The surface this nanobody covers has two characters. One side is a hydrophobic patch of leucines, an isoleucine and aromatic rings, and the other is a helix lined with charged and polar side chains. It belongs to the YcgL domain-containing protein KDG50_06495, from Gammaproteobacteria.

Here is the target: MKCWIYRSRPKPGLYVYLAEPEGFGAMPAELRGYVGSLELAMELELSPGRKLAREDIERVRENLADHGFHIQLPPRDDVHDDPTSPA

And here is the starting nanobody: EVQLVESGGGLVQPGGSLRLSCAASGFTFLLYDMSWVRQAPGKGLEWIGRINIVGTIKYNPSLKSLVTISRDNSKNTLYLQMNSLRAEDTATYYCAKHIAMLPESAPPFAGIDYWGQGTTVTVSS

The predicted pose of the binder on its target:
Amino acid sequence: MKCWIYRSRPKPGLYVYLAEPEGFGAMPAELRGYVGSLELAMELELSPGRKLAREDIERVRENLADHGFHIQLPPRDDVHDDPTSPA
Amino acid sequence: EVQLVESGGGLVQPGGSLRLSCAASGFTFLLYDMSWVRQAPGKGLEWIGRINIVGTIKYNPSLKSLVTISRDNSKNTLYLQMNSLRAEDTATYYCAKHIAMLPESAPPFAGIDYWGQGTTVTVSS
């Protein structure tokens, strides 16, 4: 399965995976408004042996099949309430 | 801070209807799948359904005829409409946030990271 990965310019770290090149119409209008302008970052073959740095490949493949898109959120950059953190 | 606040619970007669609301804050609501879950007194958790970020809903098959889930992203609010209520629908109803966009095949409780405090519905004469 081939996909097209777009970087959101206004939302650093947010990526949109599409089942078709420039297939932005698969996304709801509110989501398209939120992610803003998208810049093609890469084309990628999602083969069984491929690993993704920050996403579960099976989740991505299923979302592309189900909806024509998958959204990868930036790493959670929240203020941690983790009392066990050594930092 | 992520917060989910359910409201709309209360006492209702058998055969009645009720609409529950879940007000969400502390995260970008439109990016996340959301679920309703309930727990009857002395029972385990029962998943009601999940609405995804495209508006597609997966229901617990045993409850599908009784409930309707919806969301209003402009108000950061998740809704549960319940109809033809019965005594066995007496429970605490919880709103739950999933960690991301889930595939339709995902198990009911997959990736829940935040829960509301719940709102209690009592169905009684």
């Amino acid at each position: 399965m081939k996909c097209w990965i777009y970087r959101s310019r206004p939302k650093p770290g947010l990526y949109v995976y599409l089942a078709e090149p420039e297939g932005f119409g698969a996304m709801p209008a509110e989501l398209r408004g939120y992610v803003g302008s998208l810049e093609l970052a890469m084309e990628l073959e999602l083969s069984p042996g491929r690993k993704l740095a920050r996403e579960d490949i099976e989740r991505v493949r299923e979302n592309l099949a189900d909806h024509g898109f998958h959204i990868q959120l930036p790493p959670r950059d929240d203020v941690h309430d983790d009392p066990t953190s050594p930092a | 801070e992520v917060q989910l606040v359910e409201s709309g619970g209360g006492l209702v007669q058998p055969g009645g209807s009720l609409r529950l609301s879940c007000a969400a804050s502390g995260f970008t609501f439109l990016l996340y799948d959301m679920s309703w879950v309930r727990q009857a007194p002395g029972k385990g958790l029962e998943w009601i359904g999940r609405i995804n970020i495209v508006g597609t809903i997966k229901y617990n098959p045993s409850l599908k005829s009784l409930v309707t889930i919806s969301r209003d992203n402009s108000k950061n609010t998740l809704y549960l409409q319940m109809n033809s209520l019965r005594a066995e629908d007496t429970a605490t109803y919880y709103c739950a946030k999933h960690i991301a966009m889930l595939p339709e095949s995902a198990p009911p409780f997959a990736g829940i990271d935040y829960w509301g405090q719940g709102t209690t519905v009592t169905v009684s004469s």

Nothing here has been assayed; the structures and every effect on binding are computed predictions. Residues are numbered sequentially along each chain, with no antibody scheme. Each design makes one or two swaps in the best sequence so far, which we'll call the template.

## Design 1: position 54

We begin in the binder's CDR2, with valine 54 to alanine. Versus the template, this variant is predicted to bind tighter. Alanine gives up valine's contact with target Pro28 but still rests against His67 and Phe69. Meanwhile, binder Ile53 reaches target Ile71, and binder Thr56 meets His67, so the smaller side chain may let the loop settle closer. We keep the swap.

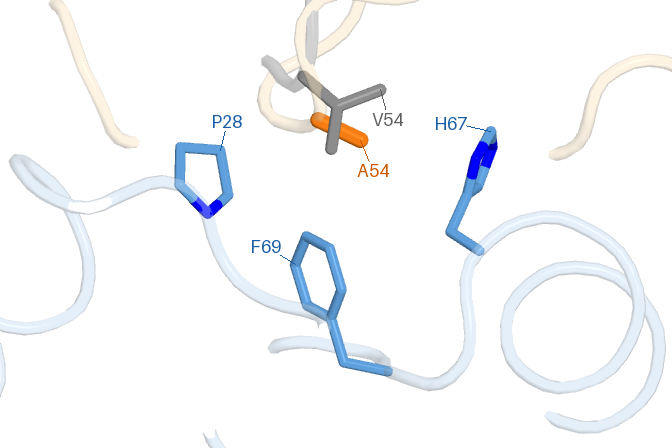
Valine 54 to alanine, with the old side chain in gray, the new one in orange, and target Pro28, His67 and Phe69 in blue. In every panel, a dashed line is a polar contact in that particular model; the text counts only contacts that most of the models share.

## Design 2: position 101

In CDR3, the methionine 101 to tyrosine variant is expected to bind the target worse. Methionine lies against target Asn63, His67, Phe69 and His70. Tyrosine keeps all but His67, which also loses its hydrogen bond to binder Asn52. A rigid ring perhaps fits here less well than a flexible chain. Methionine stays.

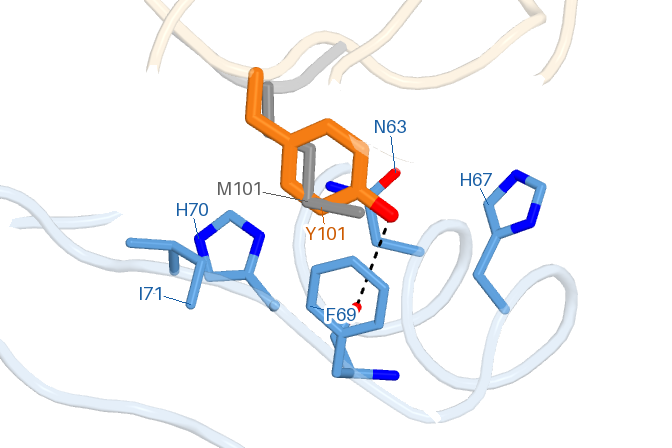
Methionine 101 to tyrosine, with target Asn63, His67, Phe69 and His70.

## Design 3: position 28

Following threonine 28 to tryptophan, in CDR1, predicted binding is far weaker than the template's. Both side chains lean on target Tyr34, and binder Glu104 now sits near the like-charged target Asp66. That hardly explains so large a loss, though the indole may be too bulky. We drop the swap.

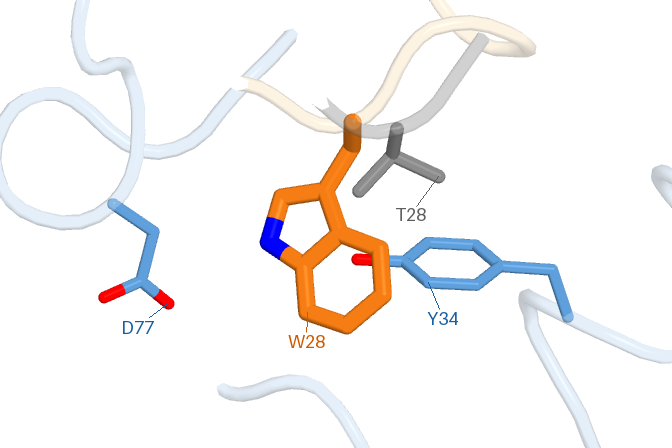
Threonine 28 to tryptophan, with target Tyr34 and Asp77.

## Design 4: position 30

For leucine 30 to glycine, the computed call is a large loss. This CDR1 leucine nestles against the target's Leu31 and Tyr34, and with glycine the binder can no longer be placed reliably. That suggests a hydrophobic anchor, and the template retains it.

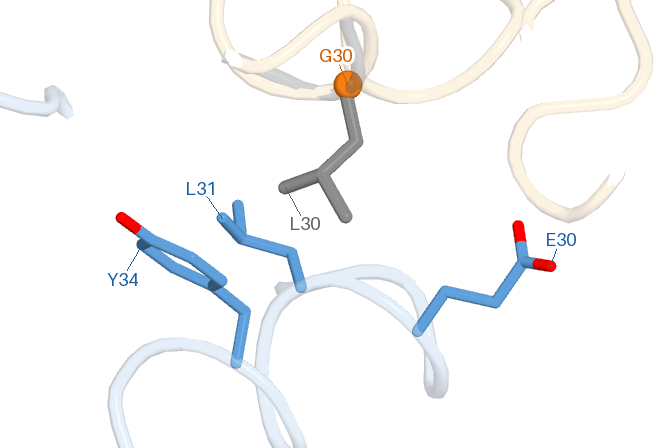
Leucine 30 to glycine, laid onto the template's pose, with target Glu30, Leu31 and Tyr34.

## Design 5: positions 101 and 113

Against the template, methionine 101 to asparagine with aspartate 113 to glutamate is predicted to make a far poorer binder. Asn101 leaves target Asn63, His67 and Phe69, forming hydrogen bonds with Arg59 and the Ile71 backbone instead. Binder position 113 loses a faint touch on target Arg76. The binder shifts, and CDR2 loses contacts with His67 and Ile71. We can't divide the blame, and neither swap is kept.

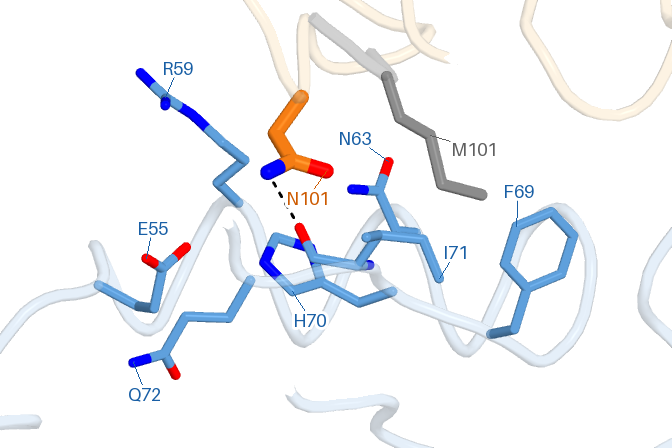
Methionine 101 to asparagine, with target Arg59, Asn63, Phe69, His70 and Ile71.

## Design 6: positions 28 and 53

So, threonine 28 to leucine plus isoleucine 53 to leucine, versus the template: modelled binding is much weaker. In the template, Thr28 meets target Tyr34, and Ile53 sits on target Phe69 and Ile71. The variant has no dependable placement, so we can't read its contacts or say which swap is responsible. Both are discarded.

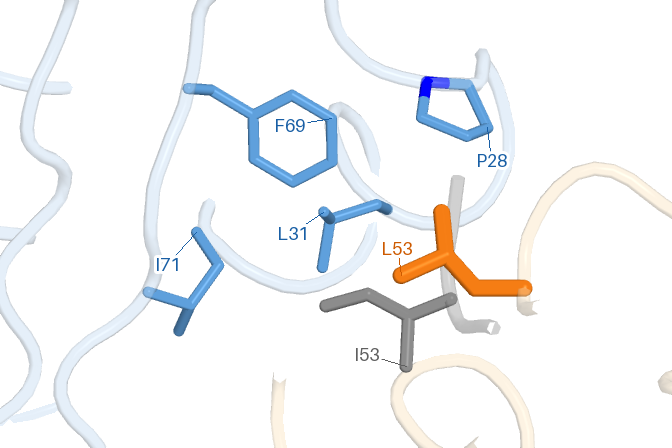
Isoleucine 53 to leucine, with target Pro28, Leu31, Phe69 and Ile71.

## Design 7: position 103

Back in CDR3, the proline 103 to glycine variant is expected to bind better. Proline presses on target Arg59 and Glu62, whereas glycine only grazes them and Asn63. Next door, binder Glu104 gains a backbone hydrogen bond to Glu62, although its charge lies close to target Asp66. Removing the ring plausibly frees the backbone to meet the helix. This becomes the template.

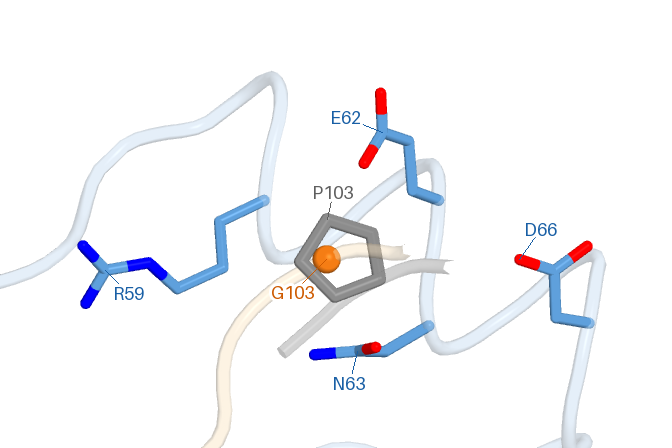
Proline 103 to glycine, with target Arg59, Glu62, Asn63 and Asp66.

## Design 8: position 104

After glutamate 104 to aspartate, the target is predicted to be bound about as well as before. The shorter residue trades the backbone hydrogen bond with target Glu62 for a hydrogen bond to His67, and remains an acid near Asp66. It looks like an even exchange, and the template stands.

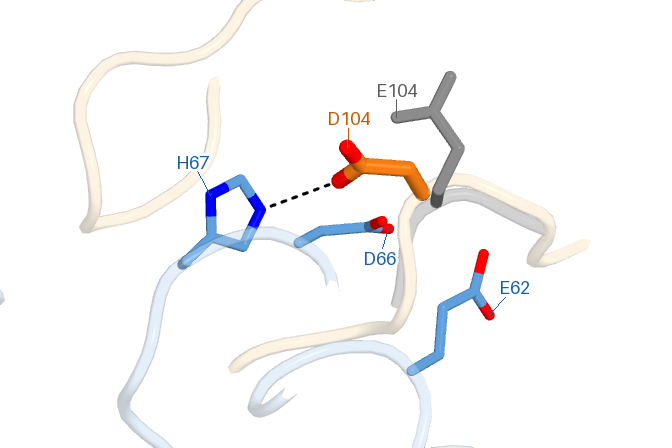
Glutamate 104 to aspartate, with target Glu62, Asp66 and His67.

## Design 9: position 100

The computed call for alanine 100 to glycine is a gain. This CDR3 alanine only brushes target Arg59 and Leu73, and glycine brushes Leu73 alone. The contacts don't account for the improvement, though backbone freedom might. We carry Gly100 forward.

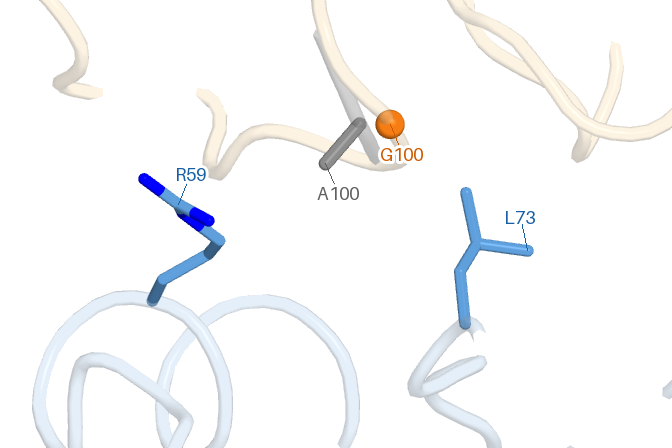
Alanine 100 to glycine, with target Arg59 and Leu73.

## Design 10: position 28

Compared with the template, threonine 28 to tyrosine is predicted to leave a poorer binder. The ring keeps target Tyr34 and adds Pro83, but the binder shifts and its Leu31 comes off target Leu14. As with tryptophan, extra bulk seems unwelcome, even when it adds a contact. Threonine stays.

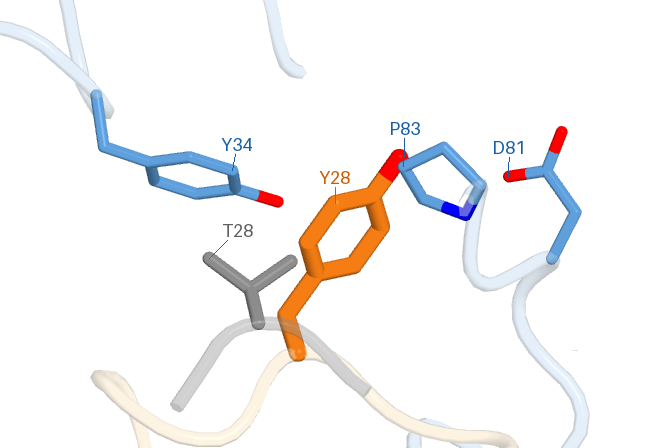
Threonine 28 to tyrosine, with target Tyr34, Asp81 and Pro83.

## Design 11: positions 56 and 106

Now threonine 56 to serine with alanine 106 to glutamate, versus the template: modelled binding is tighter. In CDR2, serine only skims target His67, where threonine made firm contact. In CDR3, alanine scarcely reached target Glu62, while glutamate forms a salt bridge with target Arg59. That charge pair is a plausible cause, but this design doesn't isolate it. Both swaps join the template.

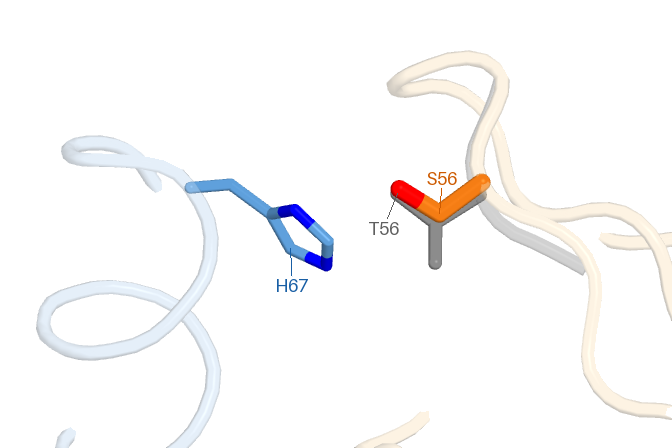
Threonine 56 to serine, with target His67.

## Design 12: positions 31 and 53

The variant with leucine 31 to tyrosine and isoleucine 53 to phenylalanine is expected to bind far worse. In the template, binder Leu31 fits against target Leu14, Tyr34 and Leu73, and binder Ile53 against Phe69 and Ile71. With both aromatics, no trustworthy binding arrangement emerges. Either ring, or both, may overfill the patch, and we keep neither.

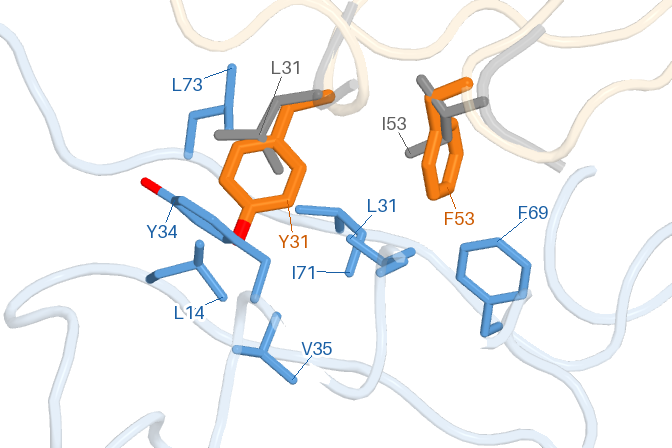
Leucine 31 to tyrosine and isoleucine 53 to phenylalanine, laid onto the template's pose, with target Leu14, Tyr34, Phe69, Ile71 and Leu73.

## Design 13: position 102

Following leucine 102 to aspartate, the target is predicted to be held more weakly. Both residues make a backbone hydrogen bond to target Asn63, so the contacts offer no explanation. Another negative charge may be costly in an already acidic stretch of CDR3. Leucine remains.

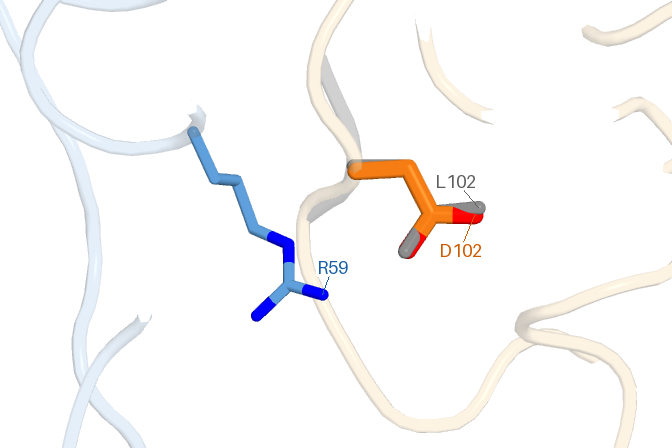
Leucine 102 to aspartate, with target Arg59.

## Design 14: positions 99 and 100

For isoleucine 99 to valine with glycine 100 to arginine, the computed call is essentially no change. Valine, like isoleucine, just grazes target Leu73. Arginine replaces glycine's light touch on Leu73 with packing against target Arg59, where repulsion between positive charges may cancel the benefit. The template is unchanged.

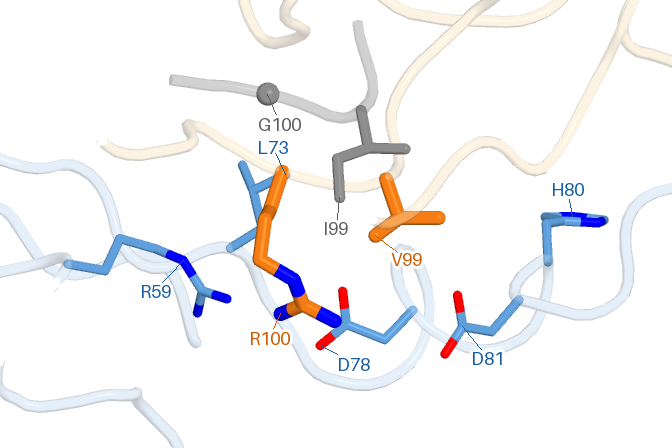
Isoleucine 99 to valine and glycine 100 to arginine, with target residues including Arg59 and Leu73.

## Design 15: position 106

Against the template, glutamate 106 to histidine is predicted to give a poorer binder. Histidine still touches target Arg59, but the salt bridge is gone. Binder Met101 gains a backbone hydrogen bond to Arg59, while binder Leu102 loses its own to Asn63. This single swap supports the idea that the charge pair matters, and we keep glutamate.

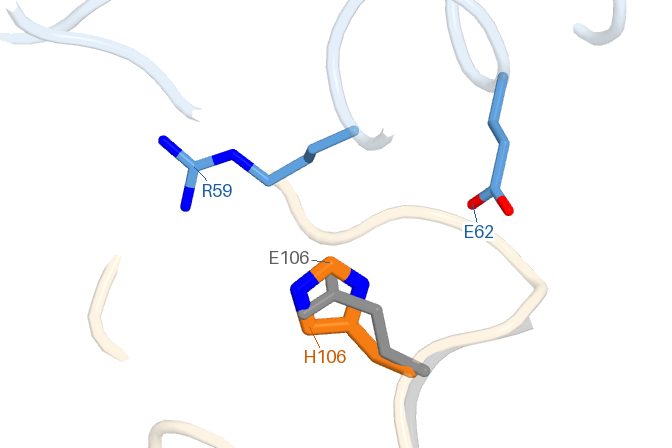
Glutamate 106 to histidine, with target Arg59 and Glu62.

## Design 16: position 52

So, asparagine 52 to glutamine versus the template: they are predicted to bind about the same. Either amide lets CDR2 hydrogen-bond to target His67. Elsewhere, binder Met101 picks up target Ile71 and binder Glu104 loses its backbone bond to Glu62, changes that may offset each other. Asparagine stays.

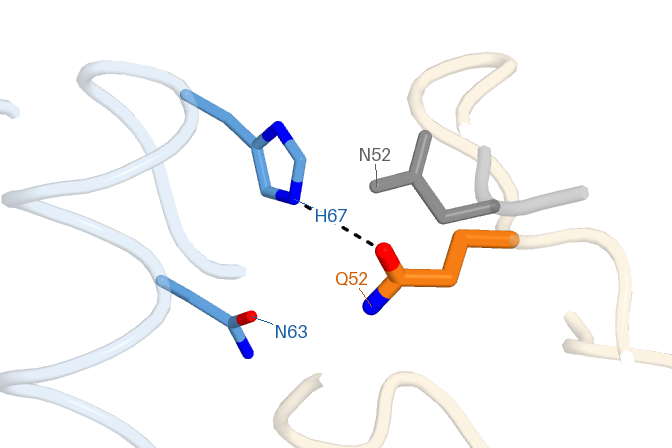
Asparagine 52 to glutamine, with target Asn63 and His67.

## What this target wants

The best overall is design 11, predicted to bind far better than the starting nanobody, with a confidently modelled interface. It carries valine 54 to alanine, threonine 56 to serine, alanine 100 to glycine, proline 103 to glycine and alanine 106 to glutamate.

Here is its sequence: EVQLVESGGGLVQPGGSLRLSCAASGFTFLLYDMSWVRQAPGKGLEWIGRINIAGSIKYNPSLKSLVTISRDNSKNTLYLQMNSLRAEDTATYYCAKHIGMLGESEPPFAGIDYWGQGTTVTVSS

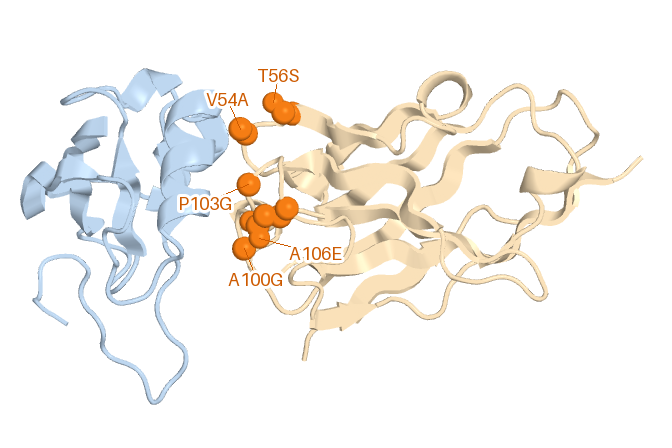
The final complex, with the target in pale blue, the binder in pale orange, and side chains that differ from the start as orange spheres.

On the hydrophobic patch, the predictions favor aliphatic side chains of moderate size. Binder Leu30 and Leu31 gather around target Tyr34, binder Ile53 covers target Phe69 and Ile71, and the flexible binder Met101 spans target Asn63, His67, Phe69 and His70. Beside them, small residues do best among those tried: threonine at 28 and alanine at 54. Binder Tyr32 on target Leu73 and binder Asn73 on target Glu30 also belong to the interface, though neither is tested.

Along the polar helix, the predictions favor glycine over proline at 103, backbone hydrogen bonds from CDR3 to target Glu62 and Asn63, and an acid at 106 facing target Arg59. Glycine also beats alanine at 100, although arginine is tolerated there alongside valine at 99. Either amide serves at 52, and either acid at 104.

They argue against large rings at 28, stripping the side chain from 30, tyrosine at 101, aspartate at 102 and giving up the salt bridge at 106. Swaps at binder positions 31 and 53 look risky too, though we see them only in pairs of changes.